Substitutions in an antibody Fv against a Pontibacter DUF7674 protein

The target was a DUF7674 domain-containing protein from Pontibacter: MLSEQESIEIMLKLFPEFKDKLEEHRDSWGDNKYEFGLEMAQFSSLAYDKIKSGTEEDIIKLADFAEQMLADGNEIVRWAVKYEYLENITNNDGERDFPIERFTKKLKPLSVEFCKELDKGWGTKTTGIY

The starting Fv, numbered sequentially along each chain, was: VH: QVQLQESGPGLVKPSETLSLTCTVSGFSNKLDSYHWVRQAPGKGLEWLGVIRLNGKSAYNTPFTSRLTISVDTSKNQFSLKLSSVTAADTAVYYCARGDLSREFHWGQGTLVTVSS VL: EIVLTQSPDFQSVTPKEKVTITCRASQSIIDLLHWYQQKPDQSPKLLIKHADQLESGIPSRFSGSGSGTDFTLTINSLEAEDAATYYCQQGYPYPFTFGQGTKLEIK

Predicted structure:
Amino acid sequence: MLSEQESIEIMLKLFPEFKDKLEEHRDSWGDNKYEFGLEMAQFSSLAYDKIKSGTEEDIIKLADFAEQMLADGNEIVRWAVKYEYLENITNNDGERDFPIERFTKKLKPLSVEFCKELDKGWGTKTTGIY
Amino acid sequence: QVQLQESGPGLVKPSETLSLTCTVSGFSNKLDSYHWVRQAPGKGLEWLGVIRLNGKSAYNTPFTSRLTISVDTSKNQFSLKLSSVTAADTAVYYCARGDLSREFHWGQGTLVTVSS
Amino acid sequence: EIVLTQSPDFQSVTPKEKVTITCRASQSIIDLLHWYQQKPDQSPKLLIKHADQLESGIPSRFSGSGSGTDFTLTINSLEAEDAATYYCQQGYPYPFTFGQGTKLEIK
């Protein structure tokens, strides 16, 4: 199973520019043991930007990242990719000029299943997965 | 350091709607969540529901038919409406901010008594 | 829904003794368990977040431990001001839930 640190290394391999956000974030939060969830939330912000203006290859990487973390991550990694990545991204569904279908149409089965679970809990219907 | 303050009537008649507002010092992080929790006299804490700044809400199962939580970002407020109240709804009502750690930062609480 | 069960419900304790309060979750919540102290007529006050992280400004006699389903709050040398009701809270999935509370009194 992938650890928190291994998941961060994957993020950095997929998008080296994330290093700057990660360093800035770590300086702001100091000794907070809860850093991994916050770091995943920062990665979801990068995902938001890529969905708006990135390449199709960027979006494939972001969707495949979610599936890999759900399939291979340890318990905290799986929690974070659910509630600090997928939920954060899909919370922007319906926003003007946010083409969420670029991302959601590339999601794989575990990610789609979780987004449907979110929809049941929130009473919503995530665009691009039904 | 976010500050939260509950406001609303302290007395509500049975069968009416309990309406409370929480004023927040500022909505600084769009990923934060905003909660209502209550505590009947001498009893434990009961989570009622949550809202995010985008208007998405979720309610504890016993309250899904009676509870509405809403947010007004222009006023830095979120609010609670609980319809068809009875004496069982007498409690201290707390508003709270849940940050990314999902722990609560609480308001002062306001007692609401449901009585004829 | 995740049920949190605290033990004991009530404990009367002599000052300077060690107090242990437990919280058991009905399924794994990783380390997403928080502890609050509540004195009469006050809001709950955060003591410990993420099972073992002491909140800023909280005395070091408070500590927490555990992961998965079994969690413990410890007060190593009880002081009179520690008389209160203590609650655990899970922050893993909605609905968020609280333990039923543990009331500590000073002898």
């Amino acid at each position: 199973m992938l650890s928190e640190q291994e998941s961060i290394e994957i993020m950095l391999k997929l998008f080296p520019e994330f290093k700057d956000k990660l360093e800035e974030h770590r300086d702001s939060w100091g000794d907070n043991k809860y850093e991994f969830g916050l770091e995943m939330a920062q990665f979801s912000s990068l995902a938001y930007d890529k969905i708006k203006s990135g390449t199709e290859e960027d979006i494939i990487k972001l969707a495949d990242f979610a599936e890999q973390m759900l399939a291979d991550g340890n318990e905290i990694v799986r929690w974070a990719v659910k509630y600090e990545y997928l939920e954060n991204i899909t919370n922007n569904d319906g926003e003007r000029d946010f083409p969420i279908e670029r991302f959601t149409k590339k999601l794989k089965p575990l990610s789609v299943e979780f987004c449907k679970e979110l929809d049941k809990g929130w009473g919503t219907k995530t665009t691009g997965i039904y | 350091q976010v500050q939260l303050q509950e406001s609303g009537p302290g007395l509500v008649k049975p069968s009416e709607t309990l309406s409370l507002t929480c004023t927040v010092s500022g909505f600084s992080n769009k990923l934060d969540s905003y909660h209502w929790v209550r505590q009947a006299p001498g009893k434990g804490l009961e989570w009622l529901g949550v809202i995010r700044l985008n208007g998405k809400s979720a309610y504890n199962t016993p309250f899904t038919s009676r509870l509405t939580i809403s947010v007004d970002t222009s006023k830095n407020q979120f609010s609670l409406k609980l319809s068809s109240v009875t004496a069982a709804d007498t409690a201290v009502y707390y508003c709270a901010r849940g940050d990314l750690s999902r722990e609560f930062h609480w308001g002062q609480g306001t007692l609401v008594t449901v009585s004829s | 829904e995740i049920v949190l069960t605290q033990s004991p419900d009530f404990q009367s304790v002599t000052p300077k003794e060690k107090v242990t309060i437990t919280c058991r979750a009905s399924q794994s919540i990783i380390d997403l368990l928080h502890w609050y102290q509540q004195k009469p007529d006050q809001s709950p006050k955060l003591l410990i977040k993420h099972a073992d992280q002491l909140e800023s400004g909280i005395p070091s006699r408070f500590s927490g431990s555990g992961s998965g389903t079994d969690f413990t709050l410890t007060i190593n040398s009880l002081e009179a001001e520690d008389a209160a009701t203590y609650y655990c809270q899970q922050g893993y999935p909605y609905p968020f839930t609280f333990g039923q509370g543990t009331k500590l009194e000073i002898k």

All structures here were predicted, and every binding outcome was computed from their interfaces rather than measured.

The first variant carried heavy-chain Arg52→Tyr in CDR-H2. The starting design could not be placed reliably on the target, so the arginine had no assignable contacts. The calculation disfavored the substitution. The variant's placement was also uncertain, leaving no structural explanation, and the starting design remained the template, the best design so far.

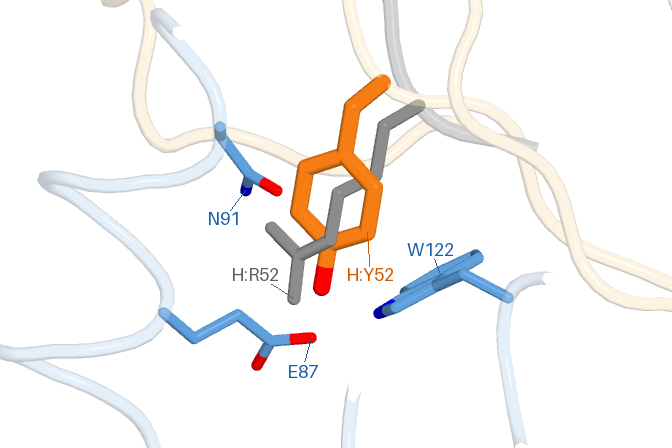
Heavy-chain Arg52→Tyr is shown with the old side chain in gray, the new one in orange, and target Glu87, Asn91 and Trp122 in blue. Dashes in these pictures mark polar contacts in a single prediction; a bond that most other predictions lack is treated as absent in the text.

Light-chain Asp31→Tyr + Tyr94→Arg changed CDR-L1 and CDR-L3, where the original contacts were likewise unknown. Predicted affinity increased greatly, and this variant became the template. Light-chain Tyr31 lay against target Ile76, while light-chain Arg94 formed a salt bridge with target Glu87 and rested on target Trp122. Arginine plausibly suited this helical surface by offering a positive charge to the acid and a flat group to the indole, although neither substitution could be credited alone.

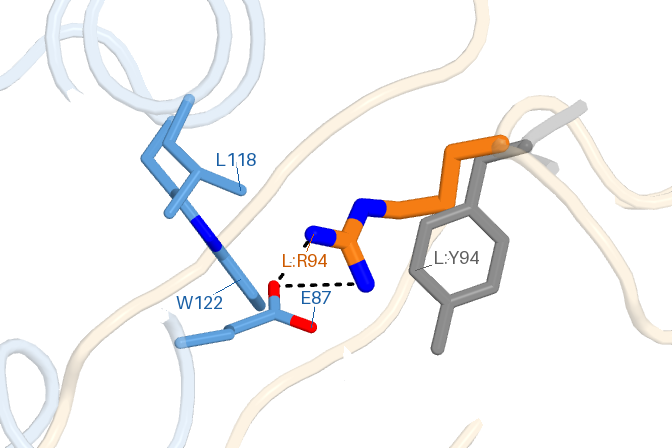
Light-chain Tyr94→Arg is shown with target Glu87, Leu118 and Trp122.

Light-chain Tyr92→His replaced a CDR-L3 ring that leaned on target Trp79. The substitution was predicted to be harmless but no improvement, so the template stayed. Histidine touched the same tryptophan, suggesting that a smaller ring could do the same job.

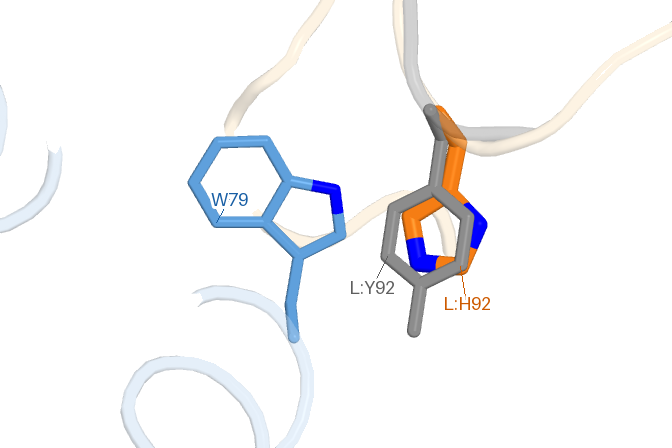
Light-chain Tyr92→His is shown beside target Trp79.

Next came heavy-chain Lys56→Pro + light-chain Tyr31→Val. The lysine, in CDR-H2, had lain along target Trp122 and Thr124, and the tyrosine against target Ile76. This variant was a poorer predicted binder and was set aside. Proline made no consistent contact, valine only grazed target Ile76, and the salt bridge between light-chain Asp52 and target Lys33 disappeared. Both replacements probably lacked the necessary reach, but their separate costs were unknown.

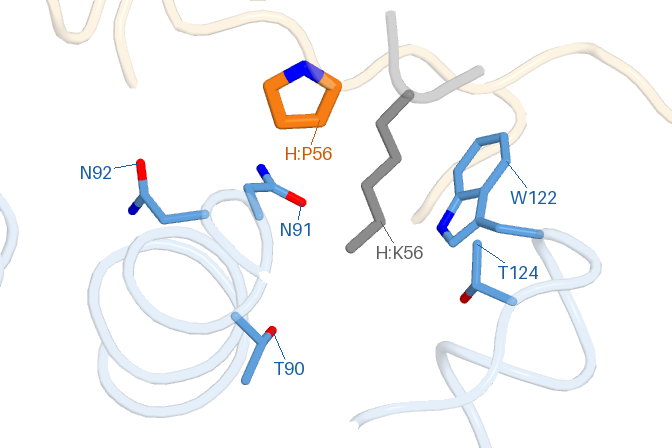
Heavy-chain Lys56→Pro is shown with target Thr90, Asn91, Asn92, Trp122 and Thr124.

Light-chain Gly91→Val added a side chain at a CDR-L3 position with no stable target contact. It was predicted to boost binding and joined the template. Valine made no stable contact either, but heavy-chain Arg102 now settled against target Trp79 and Tyr83. The benefit was probably indirect, with the branched residue stiffening its own loop or supporting the neighboring CDR-H3.

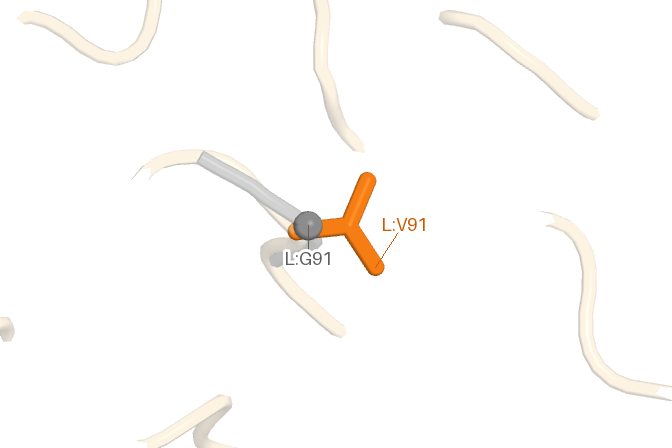
Light-chain Gly91→Val is shown with no target residue near enough to draw.

Heavy-chain Arg102→Asp reversed a charge in CDR-H3. Besides touching target Trp79 and Tyr83, the arginine had formed a salt bridge with target Glu87. Predicted affinity decreased sharply, and the arginine was retained. Aspartate lost these contacts and placed its negative charge near target Glu84, so repulsion likely compounded the loss of packing against the aromatic rings.

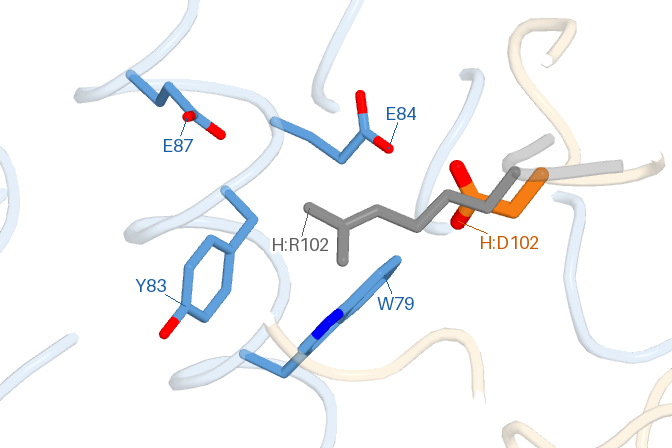
Heavy-chain Arg102→Asp is shown with target Trp79, Tyr83, Glu84 and Glu87.

Light-chain Asp52→Thr + Tyr92→Ala altered the CDR-L2 acid paired with target Lys33 and the ring beside target Trp79. Predicted binding was essentially unchanged, and the template stood. Threonine only brushed the lysine, while alanine still reached the tryptophan. Heavy-chain Arg102 left target Tyr83 and Glu87 to pack against and hydrogen-bond with target Tyr34. A hydrogen bond formed between heavy-chain Ser101 and target Asn32, and one broke between heavy-chain Lys30 and target Asn92. Gains and losses may have balanced.

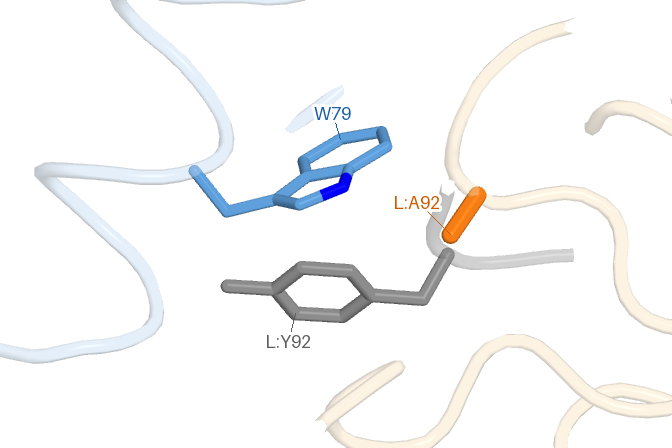
Light-chain Tyr92→Ala is shown beside target Trp79.

Light-chain Tyr92→Val exchanged the ring on target Trp79 for a small branched group. The calculation was indifferent, so tyrosine stayed. Valine kept the contact, suggesting that aromaticity was unnecessary here. Heavy-chain Arg102 traded its packing on target Tyr83 and its salt bridge for contact with target Tyr34 and a hydrogen bond to the target Tyr83 backbone. Heavy-chain Lys56 also bonded to the backbone of target Thr90.

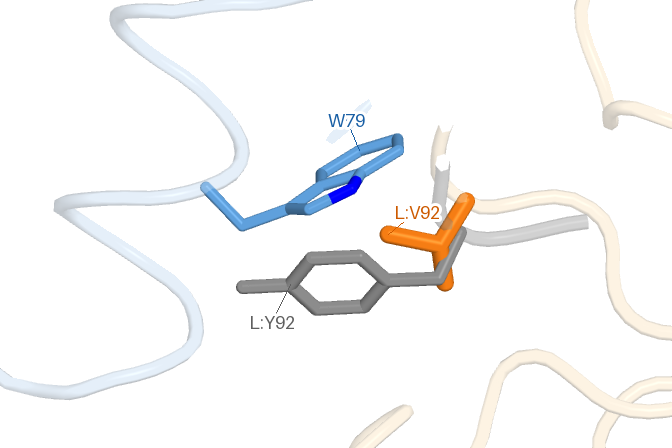
Light-chain Tyr92→Val is shown beside target Trp79.

Light-chain Tyr92→Leu + Arg94→Lys changed both the neighbor of target Trp79 and the arginine that engaged target Glu87 and Trp122. The pair was predicted to diminish binding and was dropped. Leucine touched target Trp79 and Tyr83, and lysine kept the arginine's partners, but the Fv shifted on the target. Although heavy-chain Arg102 gained hydrogen bonds to target Tyr34 and the target Tyr83 backbone, heavy-chain Arg52 left target Trp122, and heavy-chain Lys30 and Asn54 lost their hydrogen bonds to target Asn92 and Asn91, respectively. The cost seemed to lie in these more distant losses.

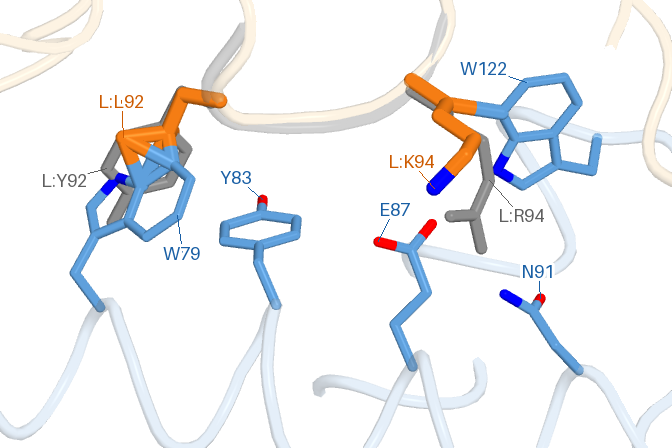
Light-chain Tyr92→Leu + Arg94→Lys is shown with target Trp79, Tyr83, Glu87, Asn91 and Trp122, with the old binder overlaid on the new pose.

Light-chain Tyr92→Leu alone then replaced the ring against target Trp79. It was predicted to be neutral and was not adopted. Leucine maintained that contact, heavy-chain Arg102 again moved from target Tyr83 and Glu87 to target Tyr34, and light-chain Tyr31 bonded to the backbone of target Lys33. This implicated light-chain Arg94→Lys in the preceding loss, at least in combination with leucine. Arginine's shape probably mattered as well as its charge.

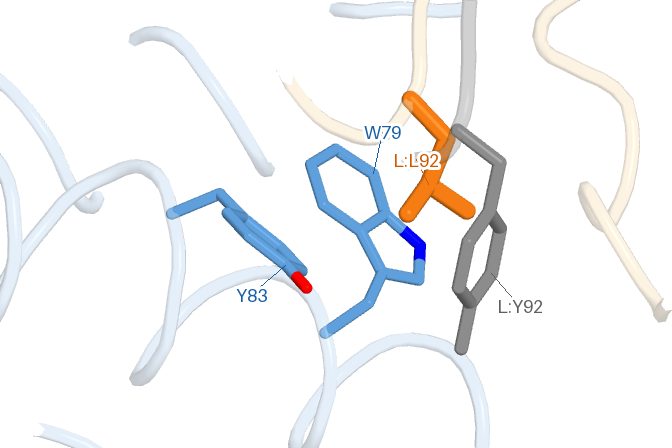
Light-chain Tyr92→Leu is shown with target Trp79 and Tyr83.

Heavy-chain Ser101→Phe enlarged a CDR-H3 residue that had only skimmed target Glu35 and Leu38. The calculation favored this variant, which became the template. The ring packed against target Asn32 and Leu38, likely filling space that serine had left open. Heavy-chain Glu103 gained a hydrogen bond to target Asn32, light-chain Tyr31 met target Lys33, and heavy-chain Arg102 exchanged target Tyr83 and Glu87 for target Tyr34.

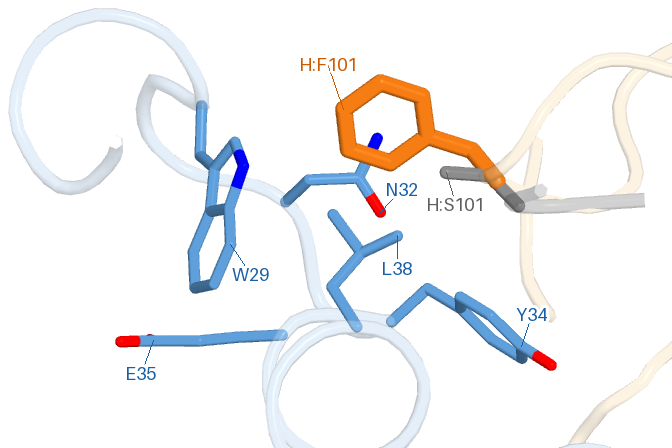
Heavy-chain Ser101→Phe is shown with target Trp29, Asn32, Tyr34, Glu35 and Leu38.

In heavy-chain Arg52→Asn + Gly98→Met, the arginine had touched target Asn91 and Trp122 and formed a salt bridge with target Glu87, whereas the CDR-H3 glycine had no persistent contact. Together the substitutions were predicted to be helpful, and both entered the template. Asparagine kept only the tryptophan contact, and methionine found no lasting target partner. Heavy-chain Lys56 gained a hydrogen bond to target Asn91 as heavy-chain Asn54 lost one, and heavy-chain Phe101 reached target Trp29. The direct contacts did not explain the gain, and either substitution might have helped seat the loops.

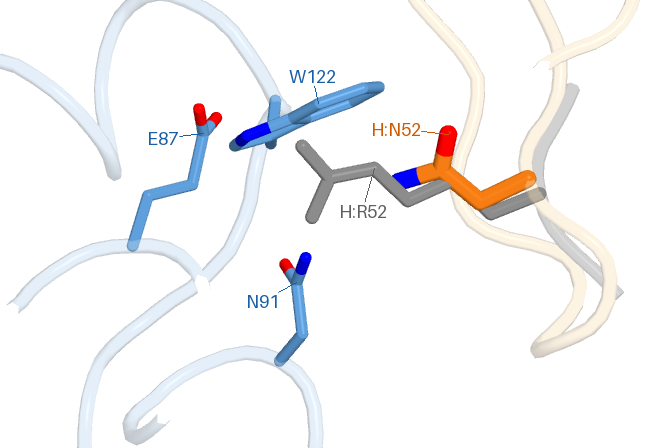
Heavy-chain Arg52→Asn is shown with target Glu87, Asn91 and Trp122.

Light-chain Gln53→Glu put an acid in CDR-L2, where glutamine had lain against target Asn32 and Lys33 and hydrogen-bonded to the backbone of target Asp31 and Lys33. Predicted affinity hardly moved, and the template was kept. Glutamate preserved all but the bond to target Asp31, which suggested that this bond was dispensable, and it formed no salt bridge with the lysine.

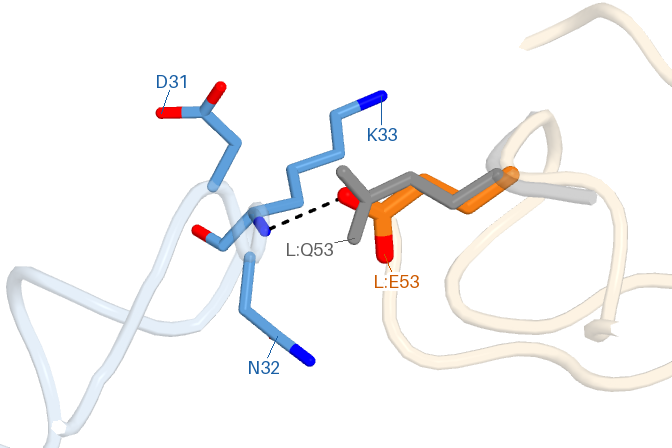
Light-chain Gln53→Glu is shown with target Asp31, Asn32 and Lys33.

Light-chain His50→Glu + Tyr92→Met replaced a CDR-L2 histidine resting on target Lys33 and Tyr34, along with the tyrosine on target Trp79. The combination was predicted to be harmful and was discarded. Methionine kept its contact, but glutamate held only target Tyr34. Heavy-chain Glu103 lost its bond to target Asn32, and light-chain Gln53 lost its contacts with target Asp31 and Asn32. Given the tolerance of light-chain position 92, the histidine substitution was the likelier cause, though it was never tested alone.

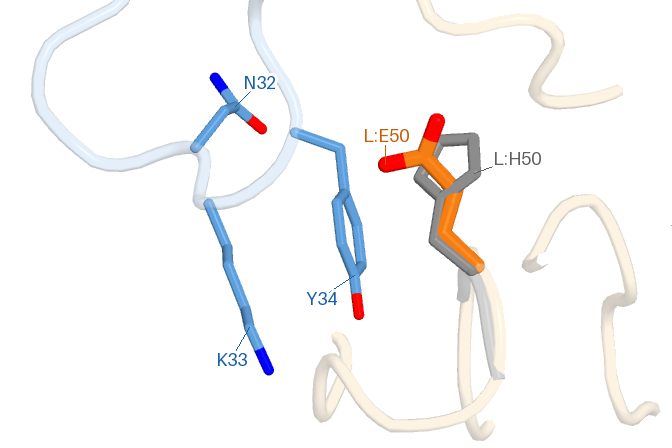
Light-chain His50→Glu is shown with target Asn32, Lys33 and Tyr34.

The best design combined heavy-chain Arg52→Asn + Gly98→Met + Ser101→Phe with light-chain Asp31→Tyr + Gly91→Val + Tyr94→Arg. It was a far better predicted binder than the start, with a confidently modelled interface.

Its sequence was: VH: QVQLQESGPGLVKPSETLSLTCTVSGFSNKLDSYHWVRQAPGKGLEWLGVINLNGKSAYNTPFTSRLTISVDTSKNQFSLKLSSVTAADTAVYYCARMDLFREFHWGQGTLVTVSS VL: EIVLTQSPDFQSVTPKEKVTITCRASQSIIYLLHWYQQKPDQSPKLLIKHADQLESGIPSRFSGSGSGTDFTLTINSLEAEDAATYYCQQVYPRPFTFGQGTKLEIK

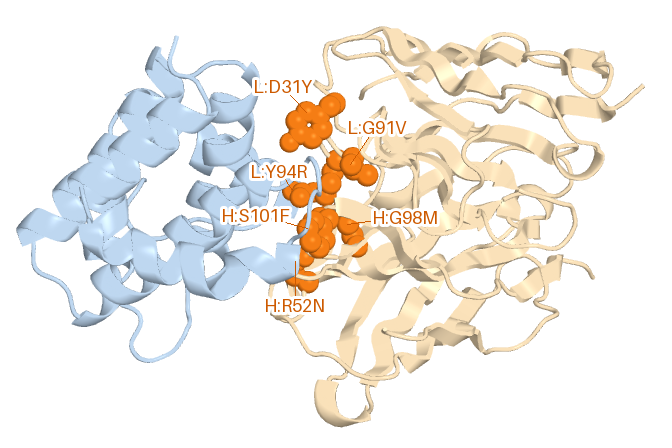
The whole final complex is shown with the target in pale blue, the binder in pale orange, and side chains differing from the start as orange spheres.

Overall, the predictions favored arginine at light-chain 94 against target Glu87 and Trp122, and arginine at heavy-chain 102 against target Tyr34 and Trp79. They favored rings along the target's Asn32 to Tyr34 loop and adjacent helices, namely heavy-chain Phe101 and, on evidence from paired substitutions, light-chain Tyr31 and His50. Paired evidence also supported the long heavy-chain Lys56 beside target Trp122, and heavy-chain Asn52 together with Met98. Light-chain Val91 appeared to help from behind the interface, while light-chain 92 accepted side chains from alanine to tyrosine. The calculations disfavored an acid at heavy-chain 102 most strongly. Less conclusively, they argued against lysine at light-chain 94, an acid at light-chain 50, tyrosine at heavy-chain 52, and shortening heavy-chain 56 and light-chain 31 together.